# Fitting a minibinder to an aromatic patch on SpoIIAA-like

The site on the SpoIIAA-like protein from Methylomagnum ishizawai posed a problem of mixed chemistry. Aromatic and aliphatic side chains lay on helices beside glutamates and an asparagine, so a binder had to cover a greasy surface while leaving the polar groups water or a partner. All structures and effects described here were computed by a prediction model, not measured, and real binding may differ.

Target sequence: MWRVTYHSDNGVVEAVFGGELTPDELRTAVEATLEAARRHANFLVLADCLELRGGHSLFDLYALVDFLEASGIPPNFKEALLMPGAGREWFEGVEFWETACLNRGLAVRIFSDRAAALAWLLE

Starting 90-residue minibinder: MSKKEKKKKKEAEEEVKRKLDLIELFIGYLKENKEKVTPEEREKAKEFILLQIREVIEILDPDISEEELEEKIEGYRKEVEKVFDEIFNN

Co-folded model of the target and the binder:
């Protein structure tokens, strides 16, 4: 399950991921996130992965990084990934996403604390 | 070494590290999920890993000839095959 919300008070697009998501569901969630960012002209994204358990492979994530890069992401794009850290189920997938995005020049960073994530996004 | 050269060297080292980190993460994933990885996915993973290795070589030796690069890639292909054999056949 996924949900995207735009927060007009701080200009952050929040995407919440819960449970297992198929590759198609994950792609749809990313598309909805980018649509919200474009609609509101704000590319500050908080991806809440606290309840994300998988449902897709690293092959699927790599293909999705290609899609994201091809989507015309502006240079001021920032994505904070909220995750409790190592040892949590599917942390490997979130870490892979962070690393693959950084490899493409996208500003993506993992946090374990929501307040720190928001502070980084709003710098 | 100048400050400019030190900065460029540091940036190259960081890029190399990210690519090596991707390889490590993918190998870890394969080890944890080897029973779920199809033969087709196995081959895609090898190609992904070899792509990262090619890019690392190009960063570390930007003047490398295509002939030398392909020789190095073929050597690494043999090593990747050994690693994959250990994962999927042991």
């Amino acid at each position: 399950m996924w949900r995207v919300t735009y927060h007009s008070d701080n200009g952050v697009v929040e995407a919440v991921f819960g449970g297992e998501l198929t590759p198609d569901e994950l792609r749809t969630a990313v598309e909805a996130t980018l649509e919200a960012a474009r609609r509101h002209a704000n590319f500050l994204v908080l991806a809440d992965c606290l309840e994300l358990r998988g449902g897709h492979s690293l092959f699927d994530l790599y293909a999705l990084v290609d899609f994201l890069e091809a989507s015309g992401i502006p240079p001021n794009f920032k994505e904070a990934l909220l995750m409790p850290g190592a040892g949590r189920e599917w942390f490997e997938g979130v870490e892979f996403w962070e690393t693959a995005c950084l490899n493409r020049g996208l500003a993506v960073r993992i946090f374990s604390d929501r307040a720190a994530a928001l502070a980084w996004l709003l710098e | 070494m100048s400050k400019k050269e030190k900065k460029k060297k540091k940036e190259a080292e960081e890029e190399v590290k990210r690519k090596l980190d991707l390889i490590e993460l993918f190998i870890g994933y394969l080890k944890e999920n080897k029973e779920k990885v199809t033969p087709e996915e196995r081959e895609k993973a090898k190609e992904f890993i070899l792509l990262q290795i090619r890019e690392v070589i190009e960063i570390l030796d930007p003047d490398i000839s295509e002939e030398e690069l392909e020789e190095k890639i073929e050597g690494y292909r043999k090593e990747v095959e050994k690693v994959f054999d250990e994962i999927f056949n042991n």

Each variant was built on the current lead, the best design up to that point. Residues belong to the binder unless labelled as the target's.

## 1. R18F+E41R

R18F+E41R yielded a binder predicted to grip far less firmly than the starting design. R18 on helix 1 had rested against target L102, and E41 on helix 2 against target F59. The variant could not be placed reliably, so neither swap could be singled out.

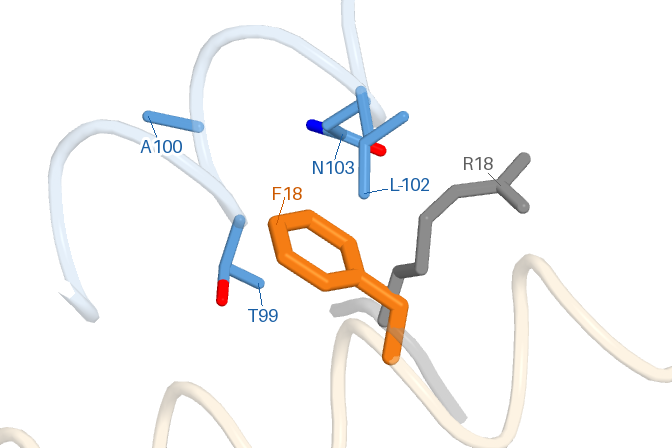
R18F laid onto the earlier pose, with the old side chain gray, the new one orange, and target T99, A100, L102 and N103 blue. Throughout, dashed lines are the polar contacts of just the one model drawn; the discussion ignores those that don't recur across predictions.

## 2. F26M+E32R

F26M+E32R was favorable for predicted binding and became the current lead. On helix 1, F26 had touched target L58, F59 and F96, whereas M26 kept only F59. R32 formed a new salt bridge with target E92, and R18 reached target N103, although Y29 lost target F59. Charge pairing may have outweighed the lost packing, or flexible methionine may have fitted more easily.

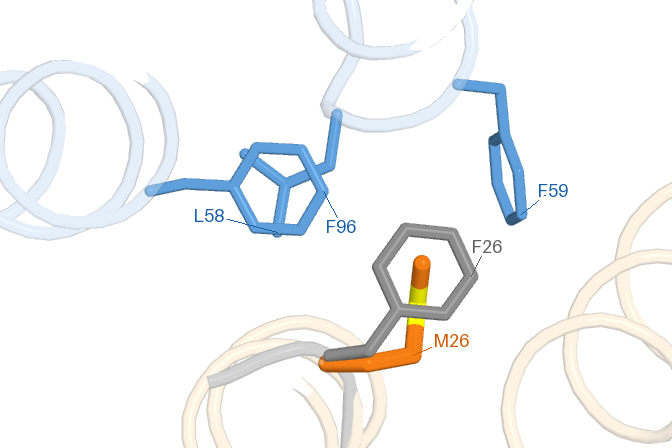
F26M beside target L58, F59 and F96.

## 3. L22N+F48L

With L22N+F48L, modelled binding deteriorated sharply. L22 on helix 1 had covered target F96, T99 and A100, while F48 on helix 2 met target Y62 and F96. No dependable pose emerged, but a polar amide and a missing ring plausibly suited this hydrophobic patch poorly.

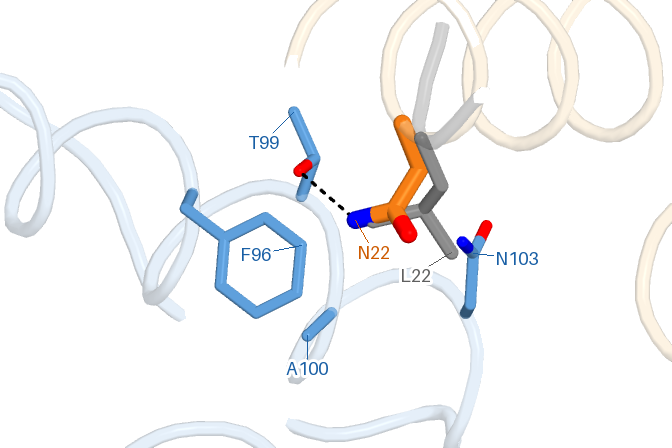
L22N with target F96, T99, A100 and N103.

## 4. L25M+L30S

L25M+L30S meant better expected binding, and both helix 1 swaps were carried forward. M25 kept leucine's contacts with target E95 and F96 and added T99, while M26 picked up target F96. Position 30 had no stable contact before or after, so methionine's longer reach was the likelier explanation, though it was not tested alone.

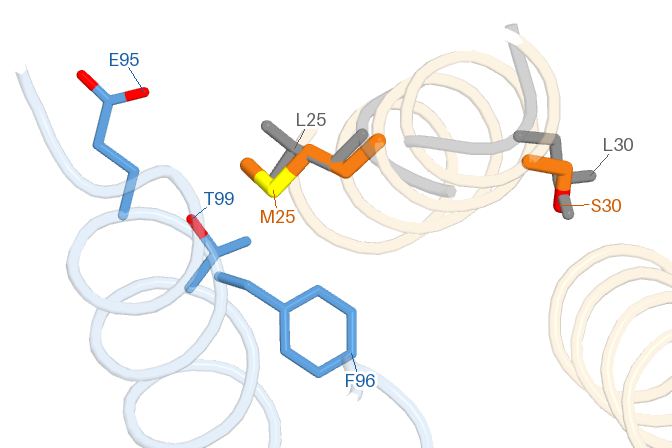
L25M+L30S with target E95, F96 and T99.

## 5. E41R+K44A

E41R+K44A reduced predicted engagement relative to the current lead. On helix 2, R41 stayed against target F59 and added a salt bridge to target D60. However, A44 lost lysine's contact with target F59, and M26 left target F96. The new charge pair apparently did not repay the lost packing.

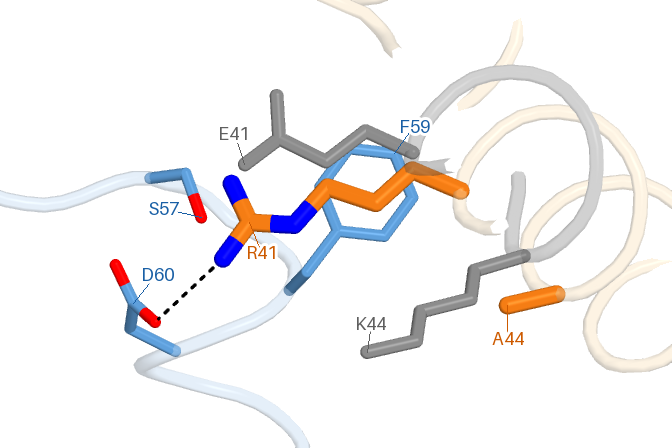
E41R+K44A near target S57, F59 and D60.

## 6. E15K+K19N+K44E

The model estimated that E15K+K19N+K44E boosted binding, making this the current lead. On helix 1, N19 gave up lysine's hydrogen bond to target N103, but K15 bonded to that residue's backbone and R18 also gained a hydrogen bond to it. E44 still lay against target F59. The rearranged bonds may have helped, despite L22 losing target N103 and M26 losing target F96.

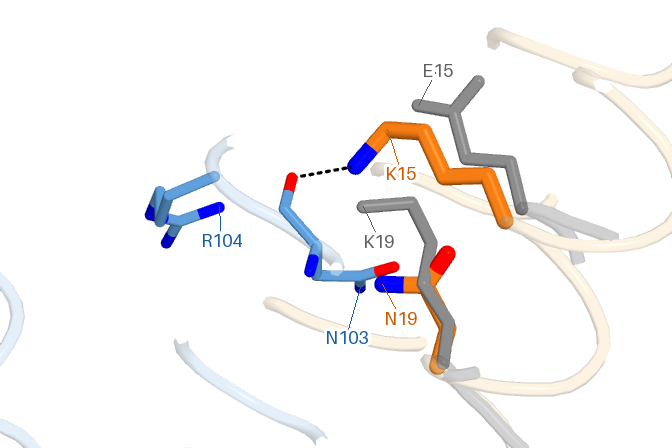
K19N and E15K beside target N103 and R104.

## 7. L22I+R32K

L22I+R32K gave a binder predicted to hold about as firmly as the current lead, which stayed in place. I22 still covered target F96, T99 and A100, and K32 preserved the salt bridge to target E92, as suited two conservative swaps. Packing gained by M26 and V37 perhaps balanced losses at M25, E44 and F48.

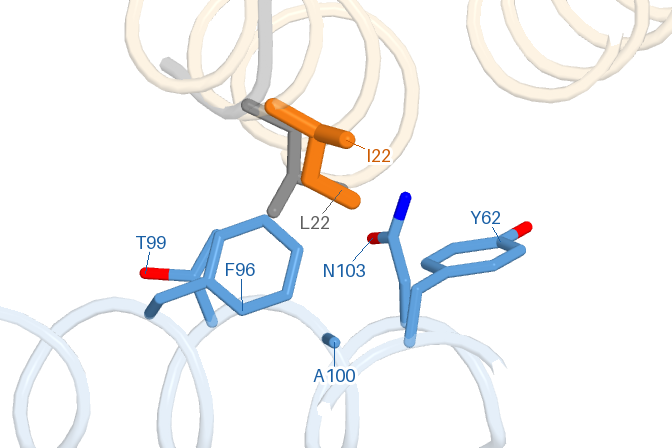
L22I among target Y62, F96, T99 and A100.

## 8. N19K+M25I+E44K

N19K+M25I+E44K was strongly unfavorable for computed binding. M25 had spanned target E95, F96 and T99, but the shorter, branched isoleucine reached only F96. K19 regained its hydrogen bond to target N103 as R18 lost its own, and K44 remained on target F59. Reduced coverage from position 25 was a plausible cause.

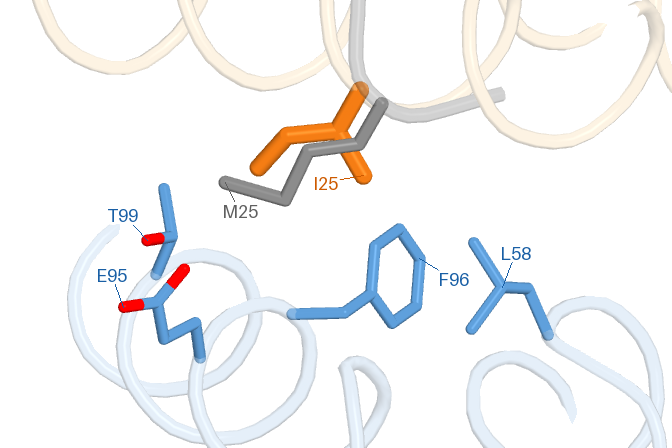
M25I with target L58, E95, F96 and T99.

## 9. K15Q+R18K

Predicted binding deteriorated with K15Q+R18K. Q15 kept the backbone hydrogen bond to target N103 and bonded further to that residue. K18 still touched target L102 and N103, but lacked arginine's hydrogen bond and its contact with target T99. This suggested that the broad guanidinium group did work that lysine could not.

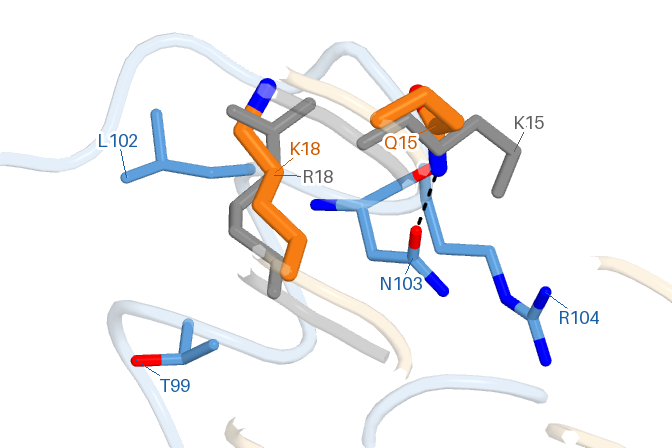
R18K and K15Q near target T99, L102, N103 and R104.

## 10. R32M+A45M

For R32M+A45M, the prediction was essentially no change, and neither swap was kept. M32 lost the salt bridge to target E92. On helix 2, M45 lacked alanine's contact with target F59, which E41 also lost. M26 regained target F96, but the contacts did not clearly explain why these losses cost so little.

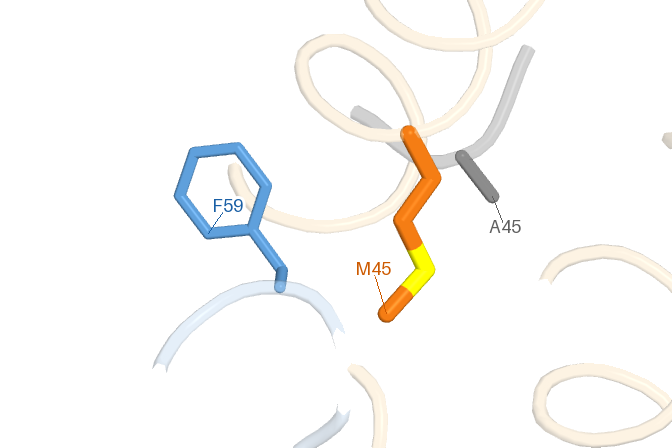
A45M beside target F59.

## 11. E41W+E44T

Modelled engagement was greatly reduced by E41W+E44T. Both glutamates had lain against target F59. T44 still did, but W41 only grazed target S57 and F59, and M25 lost target T99. The bulky indole may have been hard to seat at this edge.

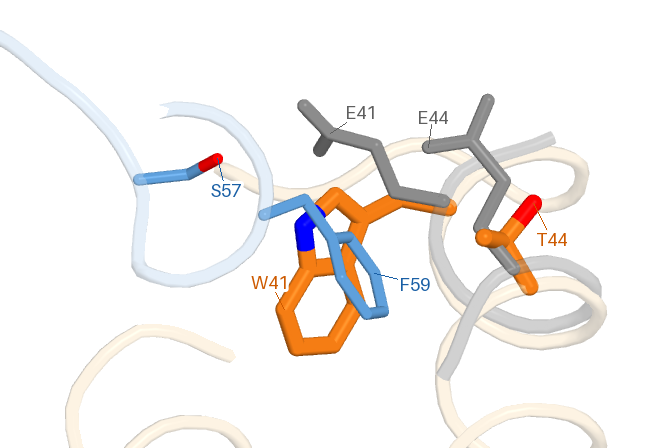
E41W+E44T near target S57 and F59.

## 12. M25Y+Y29L

By the model's estimate, M25Y+Y29L diminished binding severely. M25 had covered target E95, F96 and T99, and Y29, a turn along helix 1, had met target S57, L58 and F59. Without a trustworthy pose, crowding at 25 and the loss of a broad ring at 29 remained conjectures.

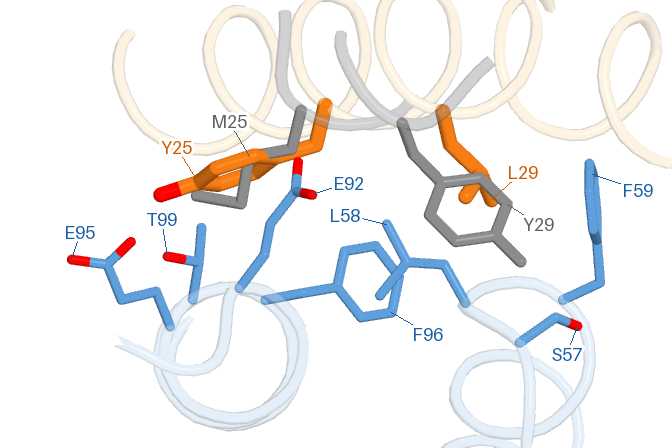
M25Y+Y29L with target S57, L58, F59, E95, F96 and T99.

## 13. L22R+E44N

L22R+E44N produced a binder expected to grip far more weakly than the current lead. L22 had sat on target F96, T99 and A100, and E44 on target F59. The new contacts could not be established, but burying a long, charged arginine in leucine's place would probably be costly.

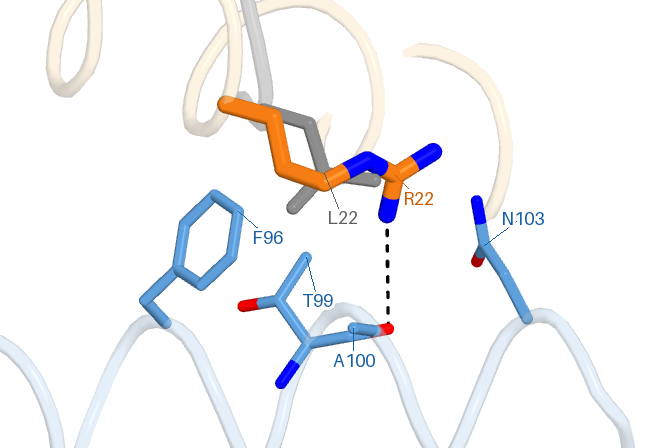
L22R with target F96, T99, A100 and N103.

## 14. N19K+D21K

The computed effect of N19K+D21K was unfavorable. K19, like asparagine, only brushed target N103. Nearby on helix 1, D21 had grazed target T99, whereas K21 formed a salt bridge with target E95. Meanwhile M25 lost target T99, so a new charge pair again seemed insufficient to offset lost packing.

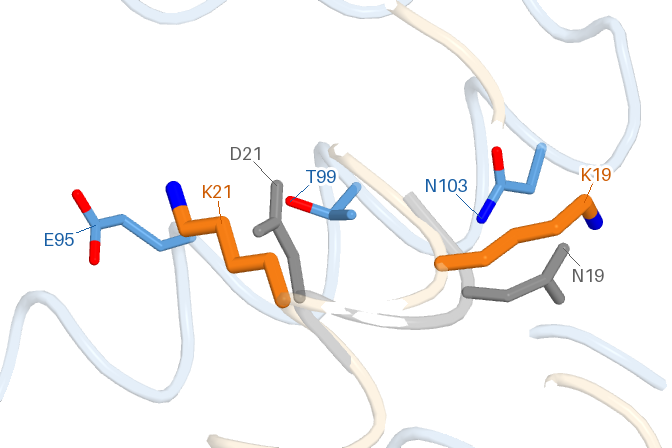
D21K and N19K near target E95, T99 and N103.

## 15. L51Y+F84L

With L51Y+F84L, predicted binding improved, and the variant became the current lead. Position 51 on helix 2 only skimmed target Y62 before and after, and position 84 on helix 3 had no stable target contact. V37, in a loop, gained contact with target F59. The helices may have settled differently, but the swapped residues' own contacts did not explain the gain.

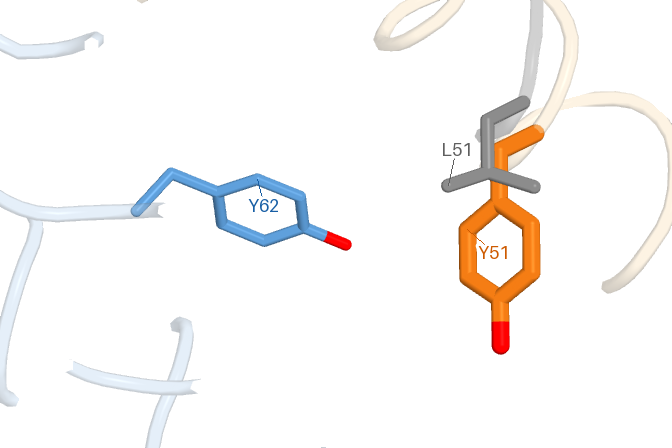
L51Y beside target Y62.

## 16. L22H+Y29F

The forecast for L22H+Y29F was much worse binding. A polar ring replaced the leucine on target F96, T99 and A100, and the tyrosine on target S57, L58 and F59 lost its hydroxyl. No reliable pose resulted. Polarity at 22 fitted the earlier pattern, though the hydroxyl may also have mattered.

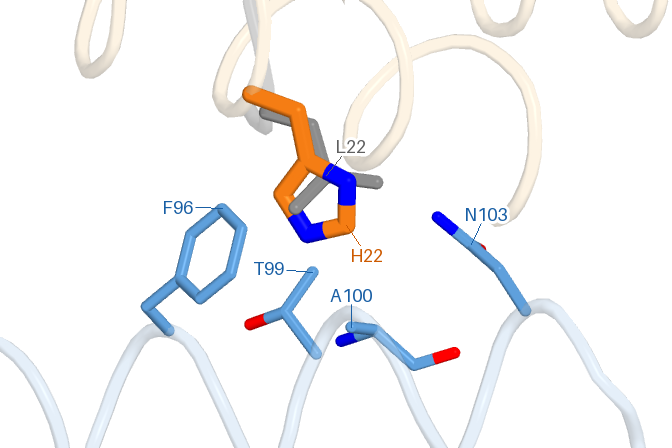
L22H with target F96, T99, A100 and N103.

## 17. R32L+E41L

R32L+E41L left predicted engagement comparable to the current lead and was not adopted. L32 gave up the salt bridge to target E92, while L41 lay against target F59 as glutamate had. Either the bridge contributed little, or leucine's nonpolar surface compensated for it.

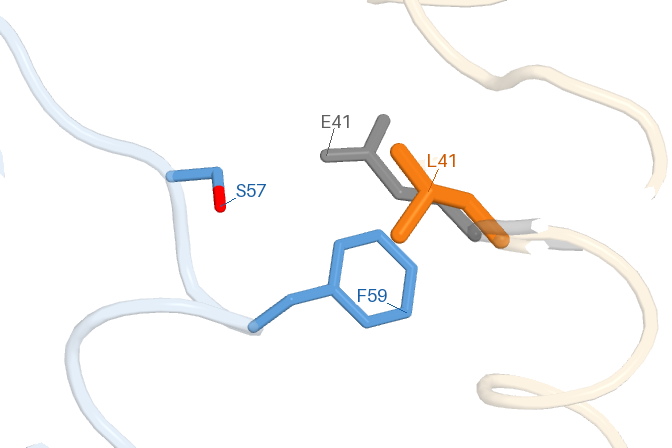
E41L near target S57 and F59.

## The final design and what the target wants

The best design overall was variant 15, predicted to bind far better than the start, with a confidently modelled interface. It carried E15K+K19N+L25M+F26M+L30S+E32R+K44E+L51Y+F84L.

Final sequence: MSKKEKKKKKEAEEKVKRNLDLIEMMIGYSKRNKEKVTPEEREEAKEFILYQIREVIEILDPDISEEELEEKIEGYRKEVEKVLDEIFNN

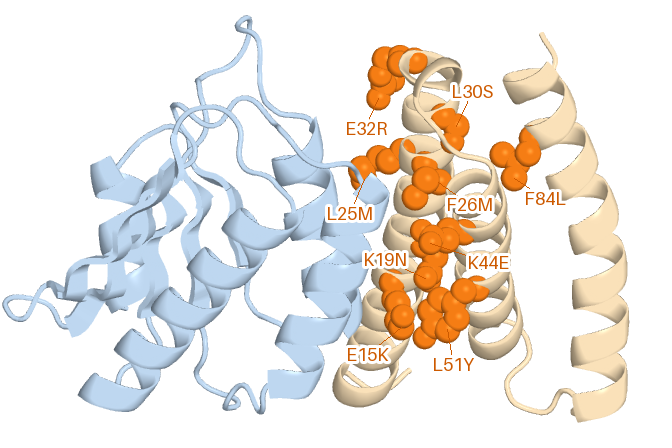
The final complex, with the target pale blue, the binder pale orange, and side chains that differ from the start as orange spheres.

Because swaps always came in groups, the preferences at single positions remained inferences. At the centre, the predictions favored nonpolar cover for target F96 and its neighbours: leucine or isoleucine at 22, methionine at 25 reaching target T99, and the F48 ring against target Y62 and F96. Around target F59, they favored a rim formed by M26, Y29, V37, E41, E44 and A45. At the polar end, they favored R18 and a hydrogen-bond donor such as K15 addressing target N103. A positive residue at 32 paired with target E92 but appeared dispensable.

The variants to avoid, by these predictions, put a polar or charged residue at 22, isoleucine or tyrosine at 25, or arginine or tryptophan at 41, or replaced R18 or Y29. Added salt bridges at the edge were no guarantee of better predicted binding, and preserving the central packing appeared to matter more.